An arginine on the helix of small ubiquitin-related modifier (SUMO) marked one side of the binding site, with the exposed edge of a β-strand on the other and a hydrophobic groove between them.

The target sequence was: MSNQFFPASEASSSSKDLGGKKEGKYIKLKVVGQDNSEVHFKLKTTTHLKKLKELYCQRLGVTTNTLRFLFDGQRIADNHTPKELDMEEDDVIQVYEEQVEDHARI

The starting design, a 68-residue minibinder, was: PPLILIIIIDENGIPRIQIINPRYLRLSGRARRRVYRRYRRIERLLNYYLERGDFRRLEELIRAVANQ

Here is the predicted structure of the unmutated complex.
């Protein structure tokens, strides 16, 4: 009874984040090339990593199919998100040249 | 400590560059605000080149700023 109305009331309960808005906070990732250079990206954990890969390659003047991006030994596909890969703040993405096509498979 | 550039990708996939310079953290008051305004001006130019896709001029400016 007595539930005097505190202004913060109601609830406010939902007020924190409104549920659907909790999806995807910004995190910072480090992309490290074979020359040990670092490029820092900040993006929501729900953002596809395609744009990160494109921007990195554009800065190097190469096409995206010439590089592979690895996290924790796993190749990053364009439609992966940091959330799907369990990435956290300051995680490192390693970049390597593609090897399969470089064999020039005969 | 070196100058730090962060590329921020917003929810629409649009990139922006932000400069972080740890050295300006040792300044206070008006001196810090003057340095901050200078870096904001450089950020606007970096983002101008980024938005146009002028990556050659973008990299030249990044390098020039890092050597300061």
């Amino acid at each position: 009874m007595s539930n005097q109305f505190f202004p913060a009331s109601e609830a406010s309960s939902s007020s924190k984040d409104l549920g659907g808005k909790k999806e995807g906070k910004y995190i910072k990732l480090k992309v490290v090339g074979q020359d040990n250079s670092e490029v820092h990206f900040k993006l929501k954990t729900t953002t596809h990593l395609k744009k990160l890969k494109e921007l990195y390659c554009q800065r190097l003047g190469v096409t995206t199919n010439t590089l592979r991006f690895l996290f924790d030994g796993q190749r990053i596909a364009d439609n992966h998100t940091p959330k799907e890969l369990d990435m956290e703040e300051d995680d490192v993405i390693q970049v390597y040249e593609e090897q399969v096509e470089d064999h020039a498979r005969i | 400590p070196p100058l730090i550039l962060i590329i921020i990708i917003d929810e629409n996939g649009i990139p922006r560059i932000q400069i972080i310079n740890p050295r300006y953290l040792r300044l206070s008051g008006r001196a810090r605000r003057r340095v901050y305004r200078r870096y904001r001006r450089i950020e606007r130019l970096l983002n101008y080149y980024l938005e146009r896709g002028d990556f050659r001029r973008l990299e030249e400016l990044i390098r020039a700023v890092a050597n300061q």

Nothing was measured at the bench: all structures and effects on binding were computed predictions. The binder's first strand paired with the target's edge strand, I7 and I9 supplying backbone hydrogen bonds, while its third helix met target Q58 and the arginine, R59. Each variant carried one substitution and was compared with the reference, the best design up to that point.

The first variant, E59Y, replaced a third-helix glutamate that lay against target R59 and formed a salt bridge with it. Following this substitution, predicted binding was greatly reduced. No reliable bound arrangement emerged, perhaps because a rigid ring could not replace the polar contact of a flexible, charged side chain.

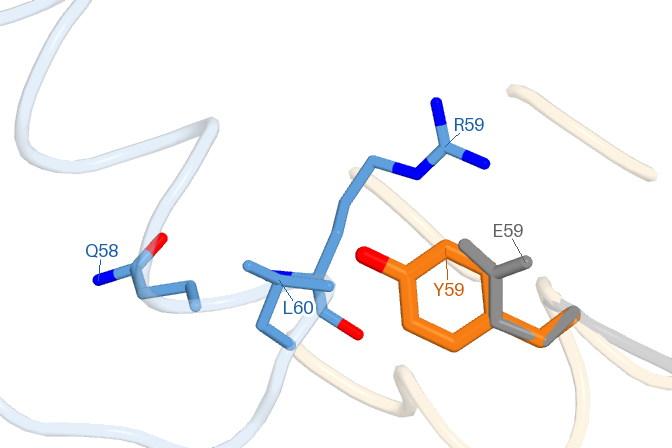
E59Y is overlaid on the earlier pose, with the old side chain gray, the new one orange, and target Q58, R59 and L60 blue. The close-ups each come from a single predicted structure, whose polar contacts are dashed; some don't hold up in repeat predictions, and the text doesn't count them.

I8L altered a first-strand isoleucine that rested on target K42. For this variant, the computed strength of binding shrank sharply. The binder could not be placed with confidence. Leucine matches isoleucine in size but lacks its β-branch, which probably helped to keep the strand extended.

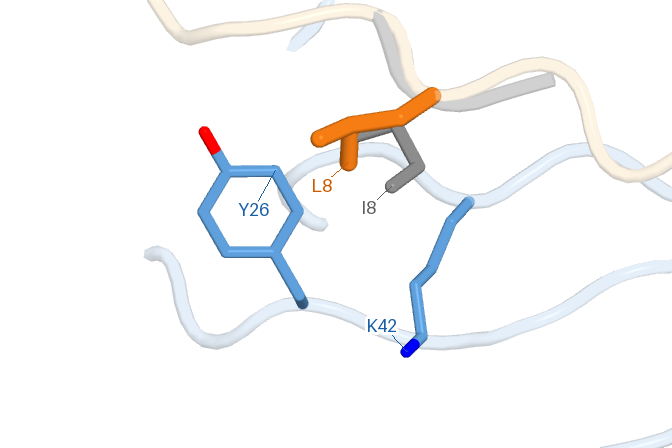
I8L is shown beside target Y26 and K42.

I8Q offered target K42 a polar amide in place of the same isoleucine. With glutamine installed, the design was predicted to be a far inferior binder. Its placement was again uncertain, suggesting that hydrogen-bonding capacity was no substitute for a β-branched hydrocarbon.

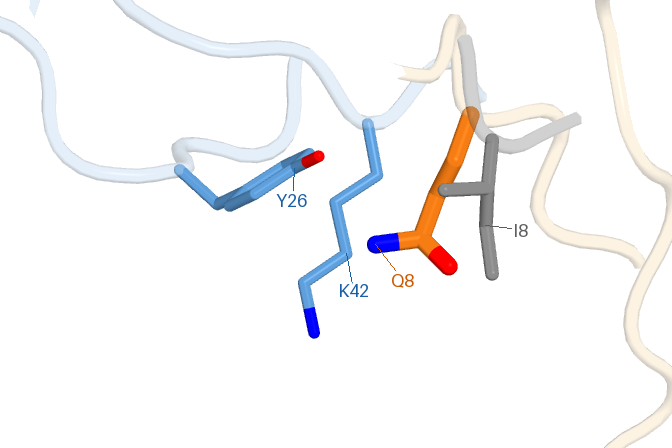
I8Q is overlaid on the earlier pose near target Y26 and K42.

E59L exchanged the salt-bridge partner of target R59 for an aliphatic residue. Following this substitution, modelled binding was severely reduced. No dependable complex was obtained, consistent with a need for a polar interaction here.

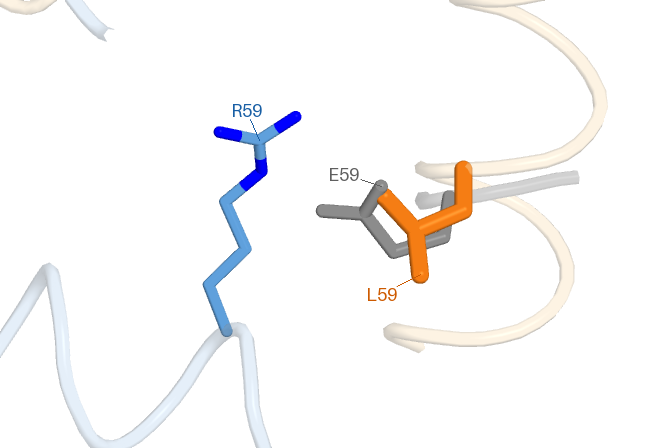
E59L is shown with target R59.

I62L changed a third-helix residue that only grazed target R59. For this variant, the predicted strength of binding grew, and it became the reference. The leucine also barely reached the arginine, but contacts changed elsewhere: binder L5 gained a backbone hydrogen bond with target H40, binder I7 met target V39, and binder E11 met target K44, while binder I6 left target K28. Leucine suits helices better than isoleucine does, and may have let the fold present its strand more fully.

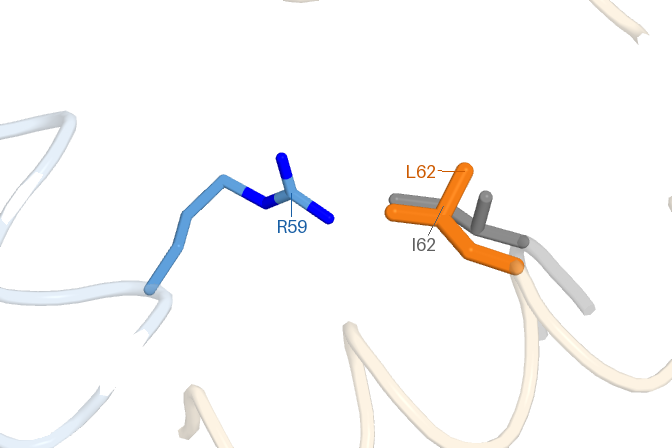
I62L is shown with target R59.

I8Q was then made in the new reference, where the isoleucine still leaned on target K42. With it installed, the design was expected to be a much poorer binder. Once more no trustworthy pose was found, so the apparent need for isoleucine had survived the change in the helix.

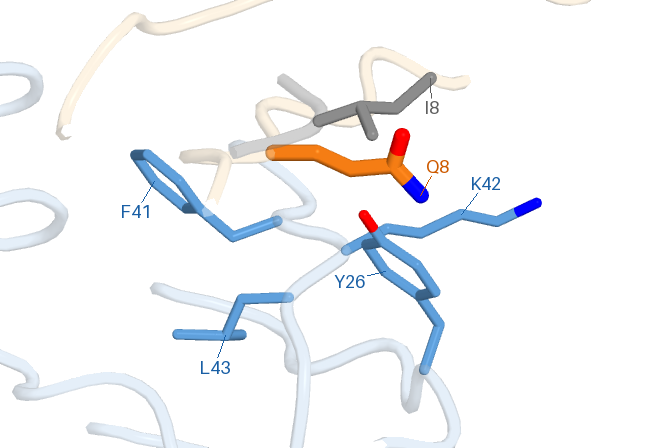
I8Q is overlaid on the earlier pose beside target Y26, F41, K42 and L43.

E59R reversed the charge of the glutamate paired with target R59. Following this substitution, predicted binding was enhanced, and the arginine was carried forward with L62. Binder R59 hydrogen-bonded to the backbone of target Q58 and lay against target R59, L60 and G61. Carbonyl groups at the C-terminal end of a helix often lack partners, and reaching one probably helped to outweigh the lost salt bridge.

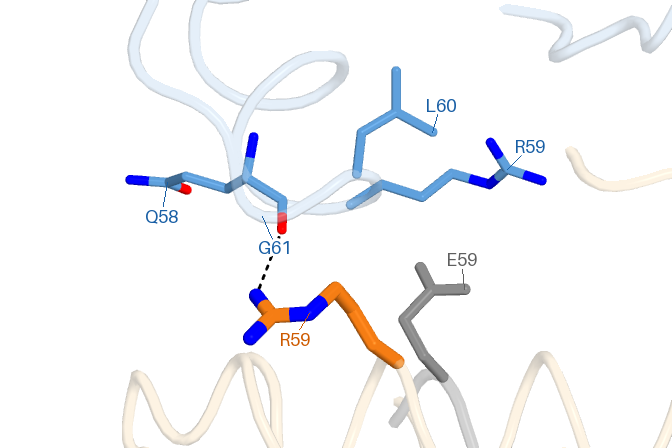
E59R is shown with target Q58, R59, L60 and G61.

L62V shortened the binder leucine that brushed target R59. For this variant, the modelled strength of binding shrank greatly. Valine kept the glancing contact, but the pose shifted and binder L5 lost its packing on target V39 and R59. Position 62 thus seemed to act indirectly, by influencing how the strand was seated.

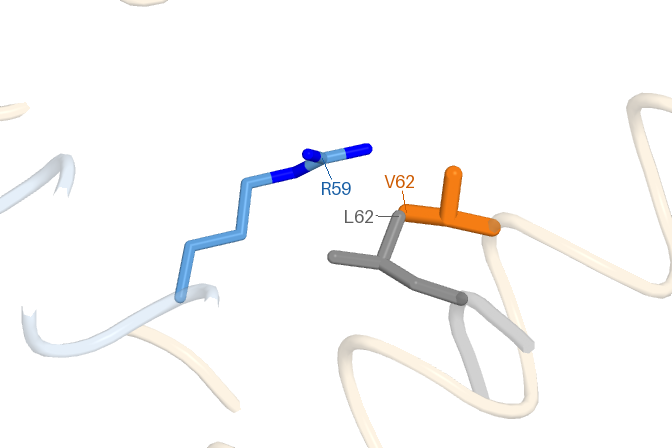
L62V is shown next to target R59.

L25Y changed a first-helix residue with no persistent target contact. With tyrosine installed, the design was predicted to be a roughly equivalent binder, and the reference was retained. The tyrosine found no steady partner either, which probably explained the tolerance, although binder I6 lost contact with target H40.

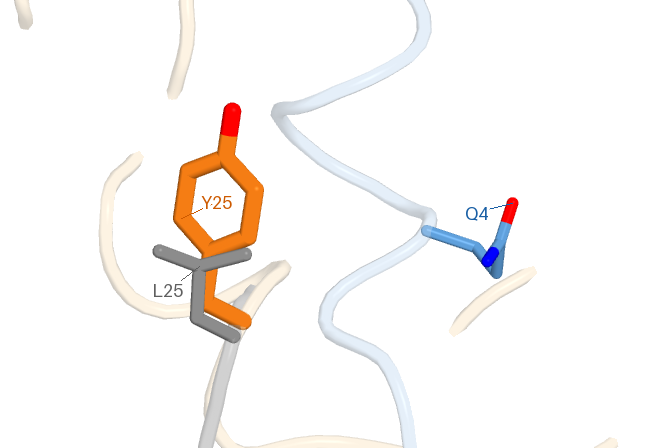
L25Y is shown with target Q4.

I9V trimmed a strand residue that nestled among target F41, K51, L52 and L55 and shared a backbone hydrogen bond with target K42. Following this substitution, computed binding was greatly reduced. The complex was no longer well defined. Since valine preserves β-branching, the likely cause was incomplete filling of the pocket.

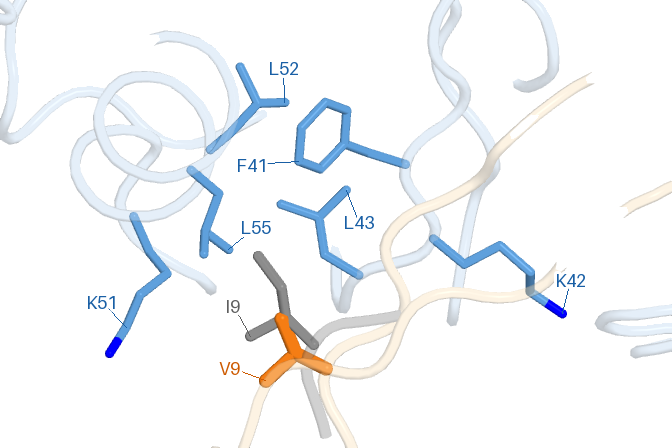
I9V is overlaid on the earlier pose among target F41, K51, L52 and L55.

E11K reversed the charge of a loop glutamate that packed and formed a salt bridge with target K44, and made a backbone hydrogen bond to target Y26. For this variant, the expected strength of binding fell steeply. No convincing pose remained, plausibly because an attraction had become a repulsion between two lysines.

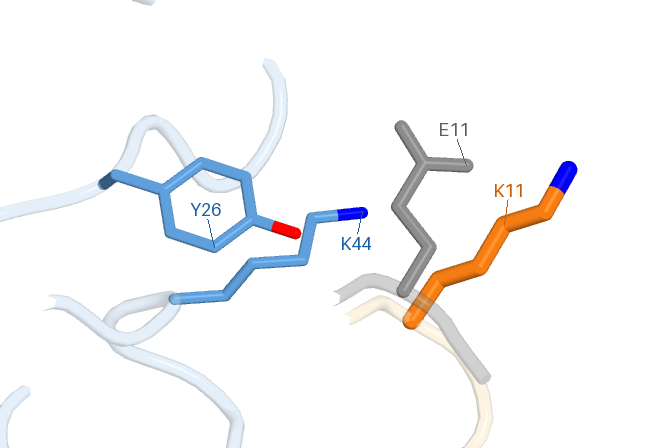
E11K is shown with target Y26 and K44.

R59W replaced the binder arginine that bonded to the backbone of target Q58 and touched target R59, L60 and G61. With tryptophan installed, the design was predicted to be an inferior binder. The indole touched only target R59, which binder L5 no longer reached. Ring packing apparently did not repay the lost hydrogen bond and reach.

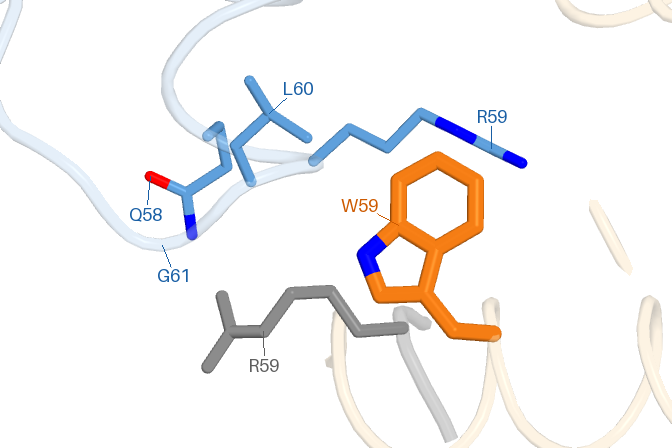
Binder R59W is shown with target Q58, R59, L60 and G61.

R59F put a phenyl ring in place of the same arginine, which spanned target Q58 to G61. Following this substitution, modelled binding was much reduced. The ring lay against target Q58 and R59 but could donate no hydrogen bond, supporting the inference that this position suited a flexible side chain with a charged tip.

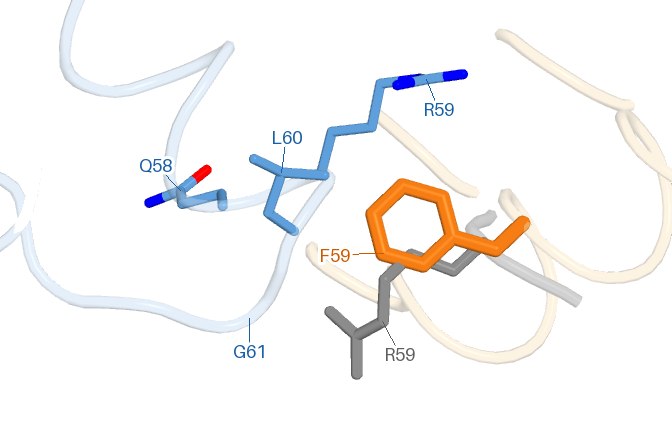
Binder R59F is shown with target Q58, R59, L60 and G61.

Q18L altered a second-strand glutamine that had no lasting contact with the target. For this variant, the predicted strength of binding shrank drastically. The binder had no reliable placement, a result that the interface contacts did not explain.

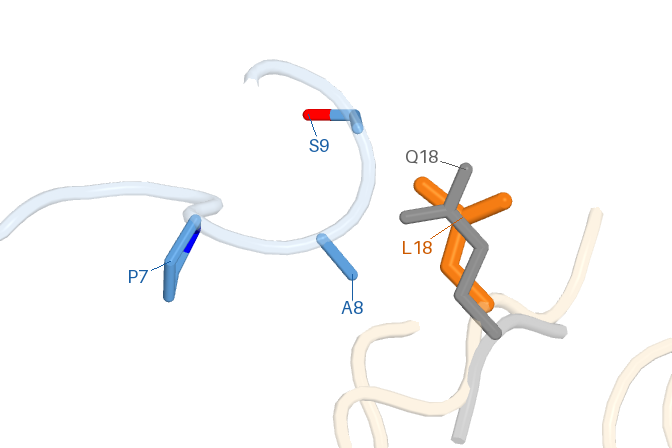
Q18L is shown with target P7, A8 and S9.

L5I moved the branch point of a first-strand leucine that touched target V39 and R59 and paired with the backbone of target H40. With isoleucine installed, the design was computed to be a poorer binder. The backbone hydrogen bond survived, but both packing contacts disappeared. Leucine's more distant branch was probably what allowed it to bridge the target's strand and helix.

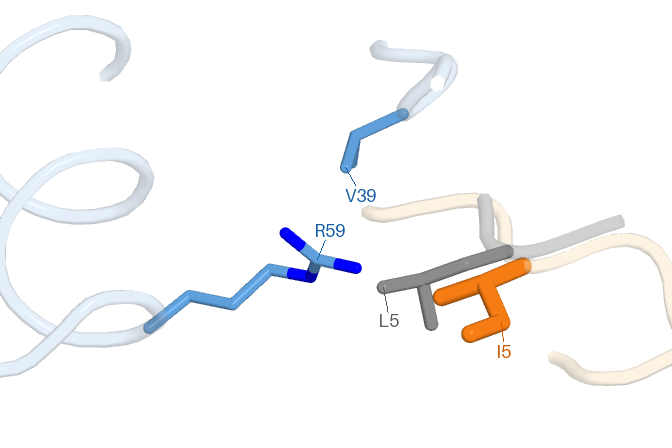
L5I is shown with target V39 and R59.

I7M changed the strand residue that covered target V39 and F41 and hydrogen-bonded to the backbone of target H40 and K42. Following this substitution, predicted binding was sharply reduced. No bound geometry could be assigned with confidence. The flexible, unbranched methionine may have compromised both strand pairing and fit in the groove.

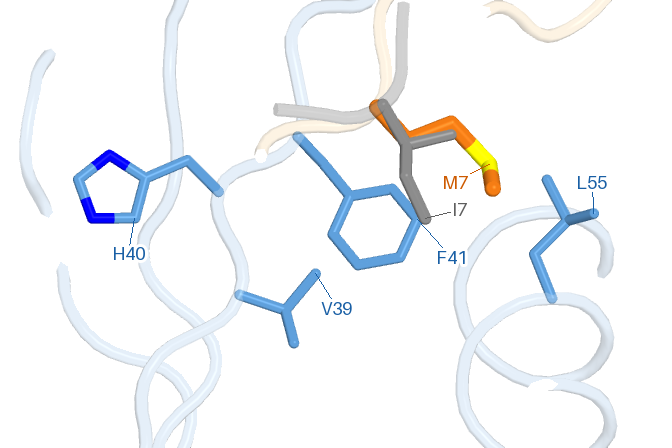
I7M is overlaid on the earlier pose near target V39, H40, F41 and L55.

I9Y introduced a large ring where isoleucine sat among target F41, K51, L52 and L55. For this variant, the computed strength of binding dropped greatly. No credible pose was obtained. Taken with the valine result, this suggested a pocket closely matched to isoleucine, intolerant of either less bulk or much more.

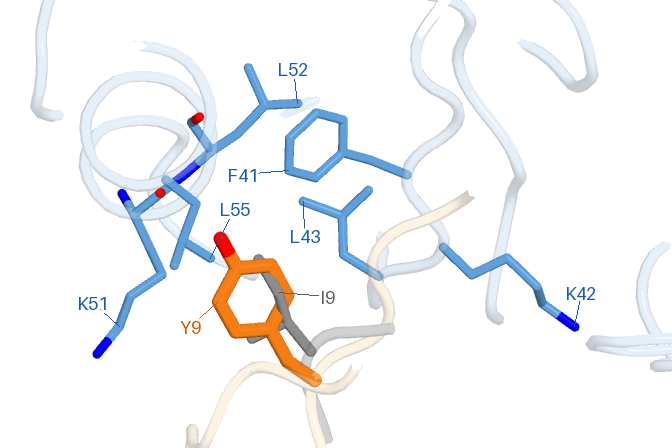
I9Y is overlaid on the earlier pose among target F41, K51, L52 and L55.

F55W enlarged a third-helix aromatic residue that rested on target Q58. With tryptophan installed, the design was predicted to be a superior binder and became the reference. The indole spread across target L55, Q58 and R59, although binder R59 gave up its contact with target L60. The broader ring probably buried more of the helix surface, including the aliphatic stems of its polar residues.

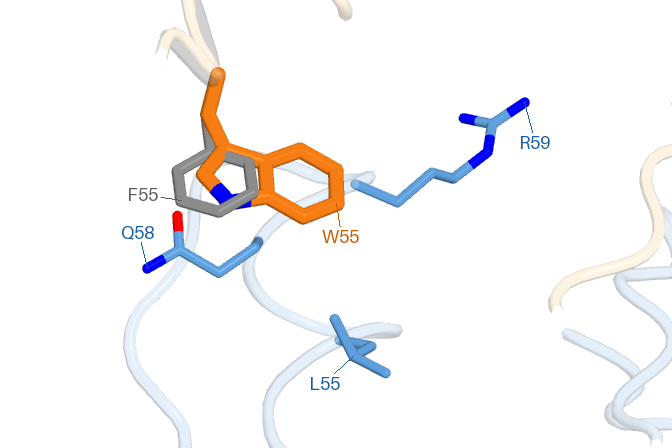
F55W is shown with target L55, Q58 and R59.

The best design overall combined I62L, E59R and F55W, and was predicted to bind far better than the starting design, with a confidently modelled interface.

Its sequence was: PPLILIIIIDENGIPRIQIINPRYLRLSGRARRRVYRRYRRIERLLNYYLERGDWRRLRELLRAVANQ

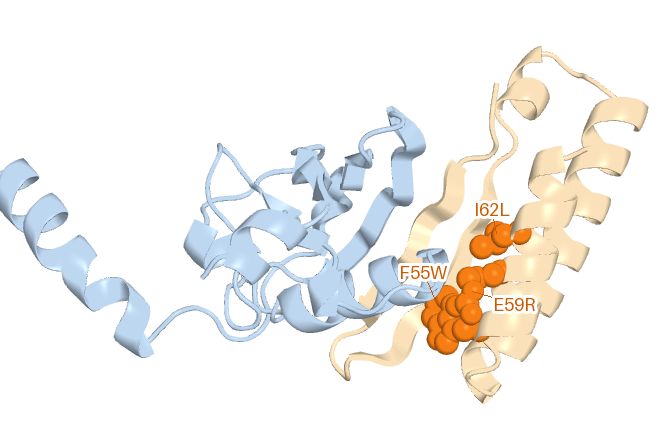
The final complex is shown with the target pale blue, the binder pale orange, and the side chains that differ from the start as orange spheres.

The predictions favored a binder that extended the target's sheet at H40 and K42 and filled the adjoining groove with precisely shaped aliphatic residues. On the binder's strand this meant leucine at position 5, reaching target V39 and R59, and isoleucines at 7, 8 and 9, with position 9 seated among target F41, K51, L52 and L55. In the following loop, glutamate at 11 complemented target K44. On the binder's third helix, the preferred residues were a broad tryptophan at 55, an arginine at 59 able to reach the backbone of target Q58, and a leucine at 62 that appeared to support the pose.

The predictions disfavored losing the β-branch at binder positions 7 or 8, having one at 5 or 62, resizing position 9, placing lysine at 11, and putting leucine or an aromatic ring at 59. Among binder residues without steady target contacts, position 25 accepted tyrosine, whereas position 18 fared far better with glutamine than with leucine.